# Changing a nanobody against a bacterial PH domain-containing protein

The target was a PH domain-containing protein from Microbacteriaceae, possibly just one domain of it.

Target sequence: MKNTDEINEWLSELKSERKSLVTKQMVLGNTGAMGALTWVLDTKADDEAVRLKINELEVKRNESMADEMAGVGYGAMIEALKWVLRPQ

Starting nanobody, numbered sequentially along the chain: QVQLQESGGGLVQAGGSLRLSCAASGSIRFIWNAGWYRQAPGKQRELVAAITDTGITKYANSVKGRFTISRDNAANTVYLQMNSLKPEDTAVYYCNVIVILRGGLFASYWGQGTQVTVSS

Structure prediction before any mutation:
């Protein structure tokens, strides 16, 4: 799992990039990634908690496949959490 | 900077088949989600079929068993095989892709639409 310093580094990059985003979809994706990383830090989620959250979000993604914006948001959250699970 | 090229629409008799293609080009890392939507005159745009990056699919009840969505990730292309076509399938069909761009951002793009007309 990524450590707190690595997660905070990416959060800082996401905050910096936000000013240059030009579409609502890009802003939503940025918000989703930041929200997922913030949740990991705030809840001190371990590996199991992150895996369970990914599964929960995958269910929501599959239930909302007709909703373009939900797909962007859930996609960004899920991919951020998968990155957190990768080895240091 | 993503471009979508839709093709494969046209006029076909009831019971016939068509295959729609949607090719994505530009600064794409990969397609996260893809879908085909349709809009008939006087109706709202509706989902026809969707596919995830892991191959999970969803179909409208009216097309289930007749239509198949698929994807070629190496070509960044999404397909809709439409079999046993009916006059009520007549609509403009739109491709939608949700992509991860190079640089990690998520974005959504729509095709220009392709007309499908099914005559009785």
């Amino acid at each position: 799992m990524k450590n707190t310093d690595e997660i905070n580094e990416w959060l800082s990059e996401l905050k910096s990039e936000r000013k240059s985003l030009v579409t609502k979809q890009m802003v939503l994706g940025n918000t989703g990634a930041m929200g997922a990383l913030t949740w990991v830090l705030d809840t001190k989620a371990d590996d199991e908690a992150v895996r369970l959250k990914i599964n929960e979000l995958e269910v929501k993604r599959n239930e909302s496949m007709a909703d373009e914006m939900a797909g962007v948001g859930y996609g960004a959250m899920i991919e951020a959490l998968k990155w957190v699970l990768r080895p240091q | 900077q993503v471009q979508l090229q839709e093709s494969g629409g046209g006029l076909v008799q009831a019971g016939g088949s068509l295959r729609l293609s949607c090719a994505a080009s530009g600064s794409i890392r990969f397609i996260w989600n893809a879908g085909w939507y349709r809009q008939a005159p006087g109706k709202q745009r509706e989902l026809v079929a969707a596919i995830t990056d892991t191959g999970i699919t969803k179909y409208a009840n009216s097309v289930k068993g007749r239509f198949t969505i698929s994807r070629d990730n190496a070509a960044n292309t999404v397909y809709l095989q439409m079999n046993s076509l009916k006059p009520e399938d007549t609509a403009v069909y739109y491709c939608n892709v949700i992509v991860i761009l190079r640089g990690g951002l998520f974005a959504s793009y729509w095709g220009q639409g392709t007309q499908v007309t099914v005559s009785s």

All structures and binding effects here were predicted from computer models, not measured.

## 1. Y109L

The Y109L variant probably bound the target worse than the starting nanobody, the first incumbent. Tyr109 in CDR3 had only grazed the target's Met26, yet with leucine there the complex could not be modelled confidently. So faint a contact does not explain the setback, though the ring may have helped support the loop.

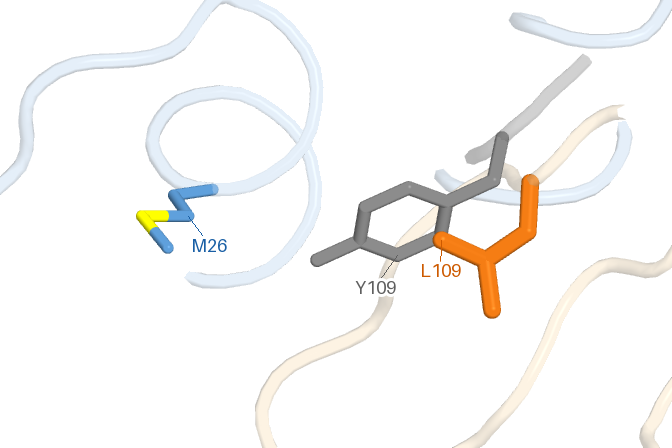
Y109L beside the target's Met26, with the old side chain in gray, the new one in orange and target residues in blue. Here and below, any dashes link polar atoms that lie close in one sampled model; the text follows the consensus of the predictions, so the two can differ.

## 2. D53E

With D53E, the nanobody was expected to bind less strongly. Asp53 in CDR2 had formed a salt bridge with the target's Arg61 while lying near its like-charged Glu79. Glutamate gave no reliable pose. It has the same charge on a longer side chain, which suggests that reach mattered between these oppositely charged neighbours.

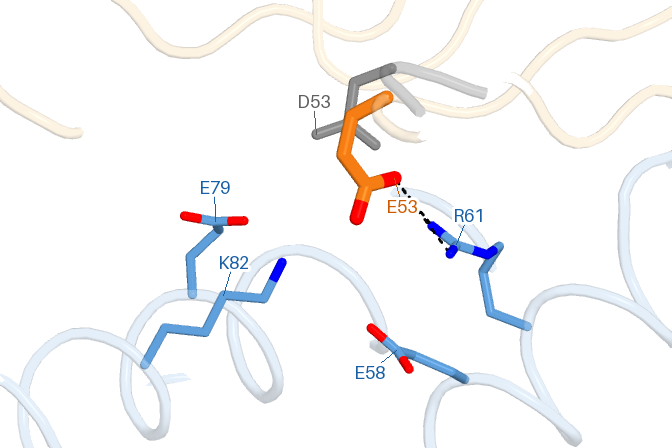
D53E with the target's Glu58, Arg61, Glu79 and Lys82.

## 3. N33Q

Following N33Q, the target was predicted to be bound far better than by the incumbent. Asn33 in CDR1 had hydrogen-bonded to the target's Arg61. Glutamine kept that bond and added one to the backbone of Met65, presumably because its amide reached farther. The binder's Leu105 also settled against the target's Met26. This design became the incumbent.

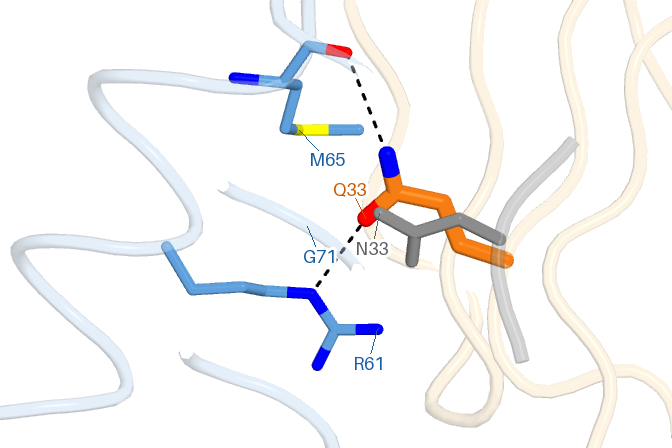
N33Q with the target's Arg61, Met65 and Gly71.

## 4. T52V

As far as predicted binding went, T52V was detrimental. Valine rested against the target's Arg61 and Met65 just as CDR2's Thr52 had. However, the binder's Trp32 and Gln33 lost their hydrogen bonds to Arg61, and its Ala107 left the target's Met26. Swapping a hydroxyl for a methyl may have unsettled the neighbouring CDR1.

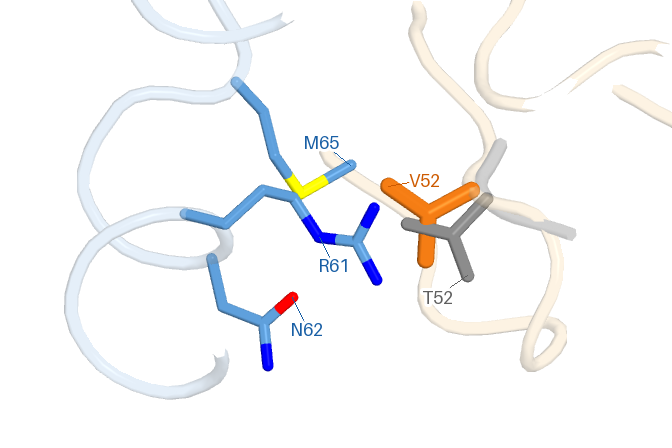
T52V with the target's Arg61, Asn62 and Met65.

## 5. F30L/T52F

Versus the incumbent, F30L/T52F bound about equally well in the predictions and was not kept. In CDR1, Phe30 had brushed the target's Glu79, while leucine found no lasting partner. Phe52 stayed on the target's Arg61 but exchanged Met65 for Asn62 and Ala66. The binder's Gln33 and Tyr37 moved their hydrogen bonds along to the target backbone from Ala66 to Glu68. New contacts seem to have offset lost ones, so threonine's hydroxyl was not indispensable, at least in this pairing.

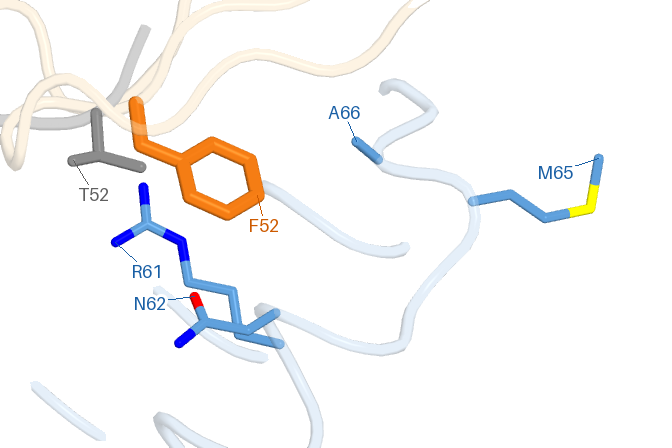
T52F with the target's Arg61, Asn62, Met65 and Ala66.

## 6. S108K

The takeaway for S108K was that predicted binding deteriorated sharply. Ser108 in CDR3 had nestled against the target's Gln25 and Glu68, hydrogen-bonding to the latter. A lysine near a glutamate might look attractive, but no dependable pose emerged. The long side chain probably did not fit where serine had.

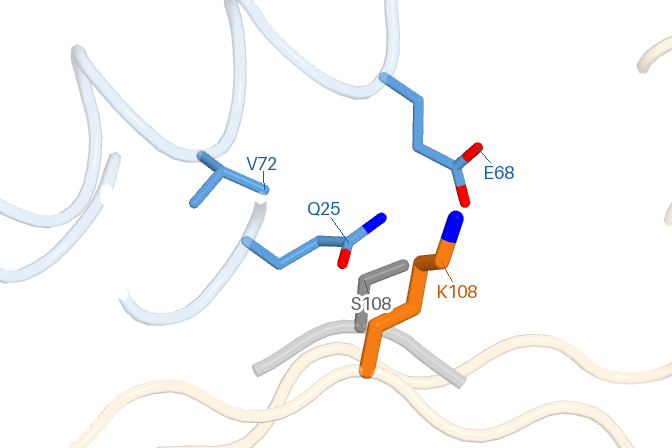
S108K with the target's Gln25, Glu68 and Val72.

## 7. I56V

The I56V variant probably bound about as well as the incumbent, which stayed in place. Ile56 in CDR2 had leaned on the target's Asn62, whereas the shorter valine only skimmed Asn62 and Met65. The binder's Ala107 and Ser108 also drew away from the target's Met26 and Gln25, respectively. These contacts apparently contributed little.

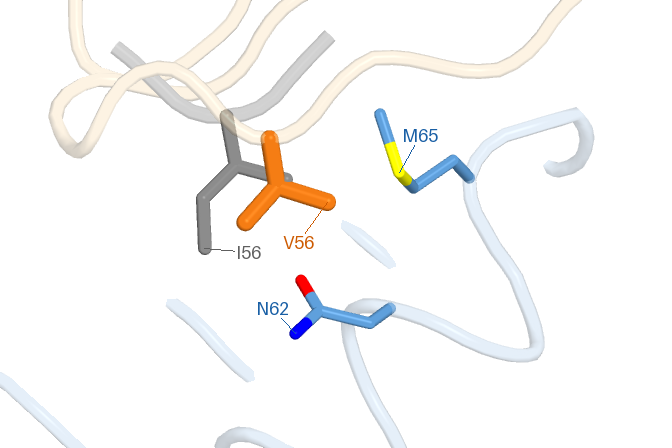
I56V with the target's Asn62 and Met65.

## 8. N96D

Once changed by N96D, the nanobody was expected to bind far less strongly. Asn96, at the base of CDR3, had been in faint contact with the target's Glu68. The aspartate version could not be placed with confidence. Since the side chains are nearly the same shape, repulsion from Glu68 is the likely cause.

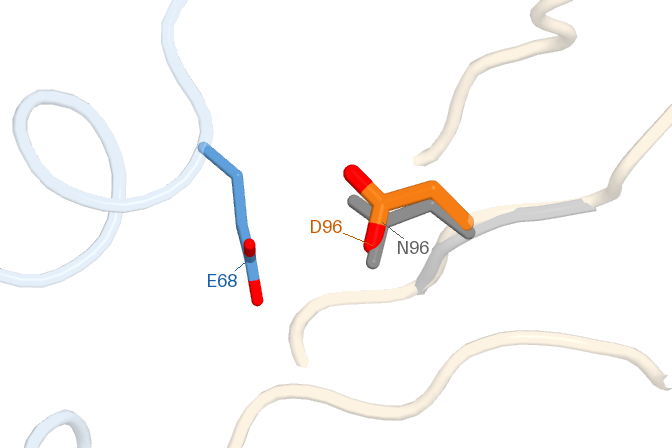
N96D laid onto the earlier design's pose, beside the target's Glu68.

## 9. L105F

After L105F, the target was predicted to be bound worse than by the incumbent. Leu105 in CDR3 had lain against the target's Leu21 and Met26, but phenylalanine left both and merely grazed Glu17. The binder's Asn96 gained packing on the target's Glu68, while Ser108 lost it and Ala107 left Met26. The rigid ring seemingly suited this hydrophobic patch less well than leucine.

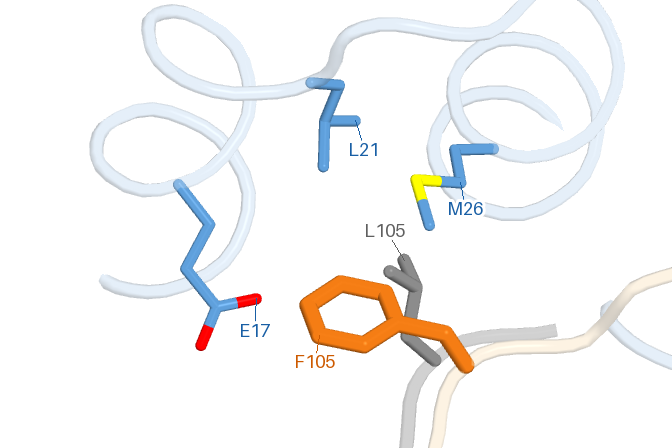
L105F with the target's Glu17, Leu21 and Met26.

## 10. G103R

For predicted binding, G103R was highly beneficial. Gly103 in CDR3 had made no persistent contact. Arginine lay against the target's Trp10 and formed a salt bridge with Glu13, a natural fit for a long, positive side chain. The binder's Arg102 also paired with the target's Glu17, although Leu105 let go of Leu21. Engaging this acidic helix plausibly drove the gain, and the design became the incumbent.

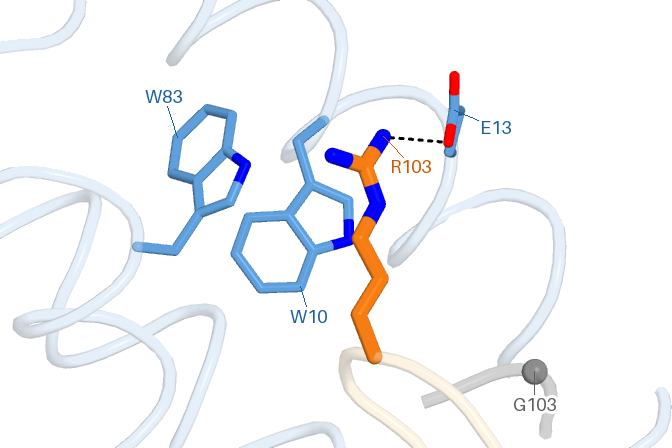
G103R with the target's Trp10, Glu13 and Trp83, the old binder laid onto the new pose.

## 11. R29Q

Against the incumbent, R29Q was computed to bind about equally well. Arg29 in CDR1 had sat near the target's like-charged Arg86, and glutamine made no consistent contact. Removing the possible repulsion brought no evident benefit, so arginine stayed.

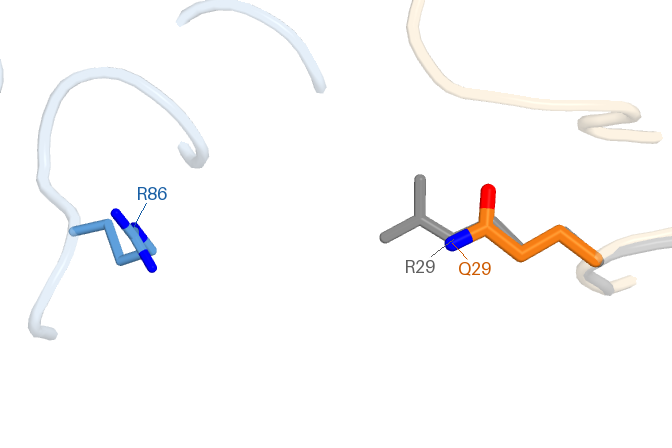
R29Q with the target's Arg86.

## 12. G104D

The verdict on G104D was a steep fall in predicted binding. Gly104 in CDR3 had lightly touched the target's Trp10, Leu14, Gly29, Asn30 and Ala33. Aspartate pressed against Trp10 and Leu14 and came near Glu17, probably a poor setting for a negative charge. Although the binder's Ile56 regained the target's Asn62, Trp32 and Trp110 lost hydrogen bonds to the target's Gly71 and Glu68, respectively, and Ser108 left Gln25.

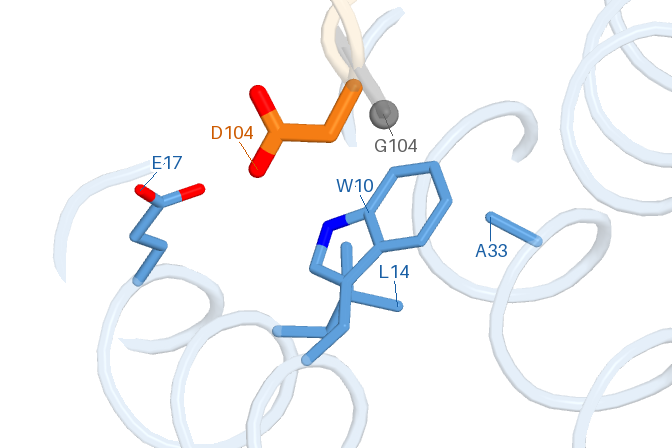
G104D with the target's Trp10, Leu14, Glu17 and Ala33.

## 13. N96H

The N96H variant probably bound about as well as the incumbent and was not adopted. Histidine packed against the target's Glu68, which asparagine had only brushed, and the binder's Gln33 gained contact with the target's Met65. In exchange, the binder's Ile98 and Trp110 lost their hold on Glu68. Set beside N96D, this suggests that the position tolerated bulk better than negative charge.

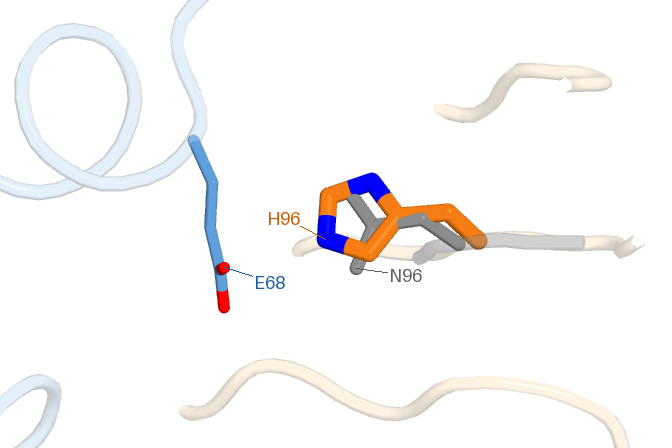
N96H with the target's Glu68.

## 14. I56V/F106W

With I56V/F106W, the nanobody was expected to bind more strongly. Position 56 skimmed the target's Asn62 and Met65 both before and after. In CDR3, Phe106 had covered the target's Gly75, Ala76 and Glu79. Tryptophan extended that coverage to Gly29 and Val72 and hydrogen-bonded to Glu79, as did the backbone of the binder's Gly104.

Elsewhere, the binder's Gln33 traded its bond to the target's Arg61 for packing on Met65, while Trp32 and Asp53 moved away from Glu79. Because I56V alone had been neutral earlier, the larger ring with its hydrogen-bond donor was the likelier source of the gain. Both changes entered the incumbent.

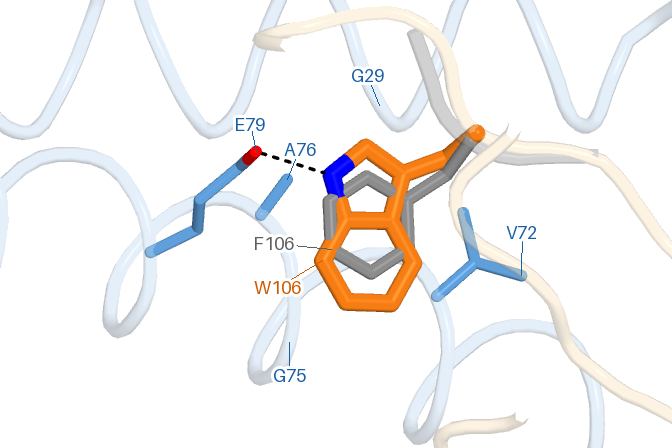
F106W with the target's Gly29, Val72, Gly75, Ala76 and Glu79.

## 15. R103L/L105E

Following R103L/L105E, the target was predicted to be bound far worse than by the incumbent. Leu103 kept contact with the target's Trp10 and added Trp83, but could not replace arginine's salt bridge to Glu13. Glu105 hardly reached the target's Met26, where leucine had packed. The binder's Gly104 and Trp106 lost their hydrogen bonds to the target's Glu79, though Trp32 returned to it. Either change could have been responsible, and together they made CDR3 more negative against an acidic surface.

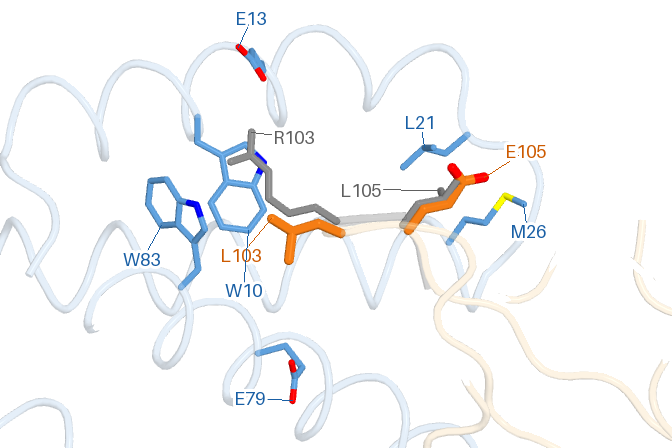
R103L/L105E with the target's Trp10, Glu13, Leu21, Met26, Glu79 and Trp83.

## 16. R102F/R103A

In terms of predicted binding, R102F/R103A was detrimental. The salt bridges to the target's Glu17 and Glu13 disappeared, as did the packing on Trp10. Phe102 found no stable partner, and Ala103 only grazed Glu17. The binder's Leu105 moved onto that glutamate, but Ile100, Gly104 and Trp106 lost packing or hydrogen bonds to the target's Glu79, and Asp53 drifted back toward its like charge. The arginines probably helped anchor the loop, though their separate shares remained unclear.

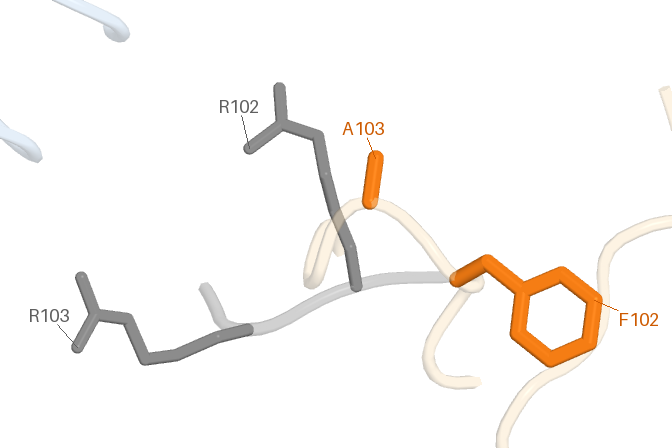
R102F/R103A with the old binder laid onto the new pose and no target residue close enough to draw.

## 17. I51V

Versus the incumbent, I51V bound about equally well in the predictions. Isoleucine and valine at this CDR2 position both made only glancing contact with the target's Met65, so the missing methyl seemed unimportant. Ile51 was retained.

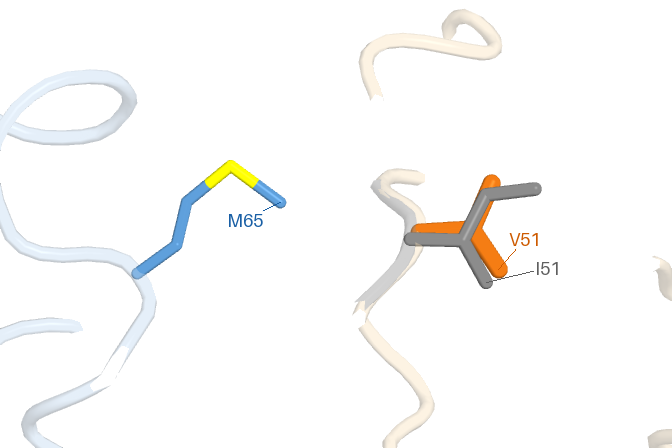
I51V with the target's Met65.

## What this target wants from a binder

The best design overall was design 14, carrying N33Q/I56V/G103R/F106W. It had a confidently modelled interface and was predicted to bind far better than the starting nanobody.

Final sequence: QVQLQESGGGLVQAGGSLRLSCAASGSIRFIWQAGWYRQAPGKQRELVAAITDTGVTKYANSVKGRFTISRDNAANTVYLQMNSLKPEDTAVYYCNVIVILRRGLWASYWGQGTQVTVSS

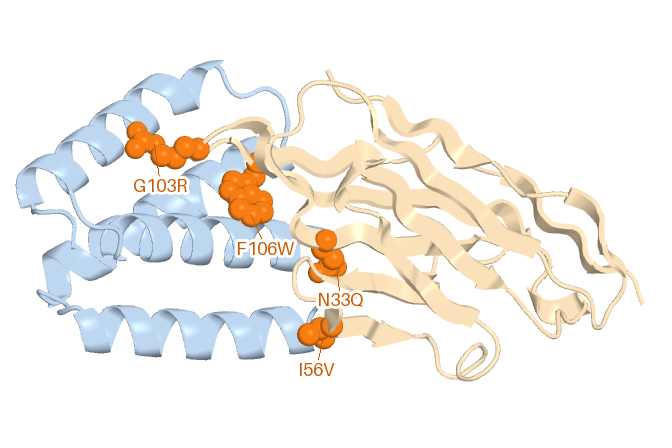
The final complex, with the target in pale blue, the binder in pale orange and side chains that differ from the start as orange spheres.

The predictions favored a CDR3 with arginines at 102 and 103, facing the target's Glu17, Glu13 and Trp10. They favored tryptophan at 106, spread over the target's small residues Gly29, Gly75 and Ala76 and hydrogen-bonded to Glu79. Around these, the preferred residues were glycine at 104, leucine at 105 against the target's Met26, and a small, polar serine at 108. That serine shared the target's Glu68 with the binder's Ile98 and Trp110.

The other side of the interface centred on the target's Arg61 and Met65. There the models favored glutamine at 33 to reach the backbone, threonine over valine at 52, and a short aspartate at 53, with the binder's Trp32 lying on Arg61. Binder positions 29, 51 and 56 tolerated the changes tried, although Arg29 formed a salt bridge with the target's Glu79 in the final model.

Above all, the predictions argued against adding negative charge to CDR3, putting a long side chain at 108, or stripping the loop of its arginines. They also disfavored phenylalanine at 105 and leucine in place of Tyr109.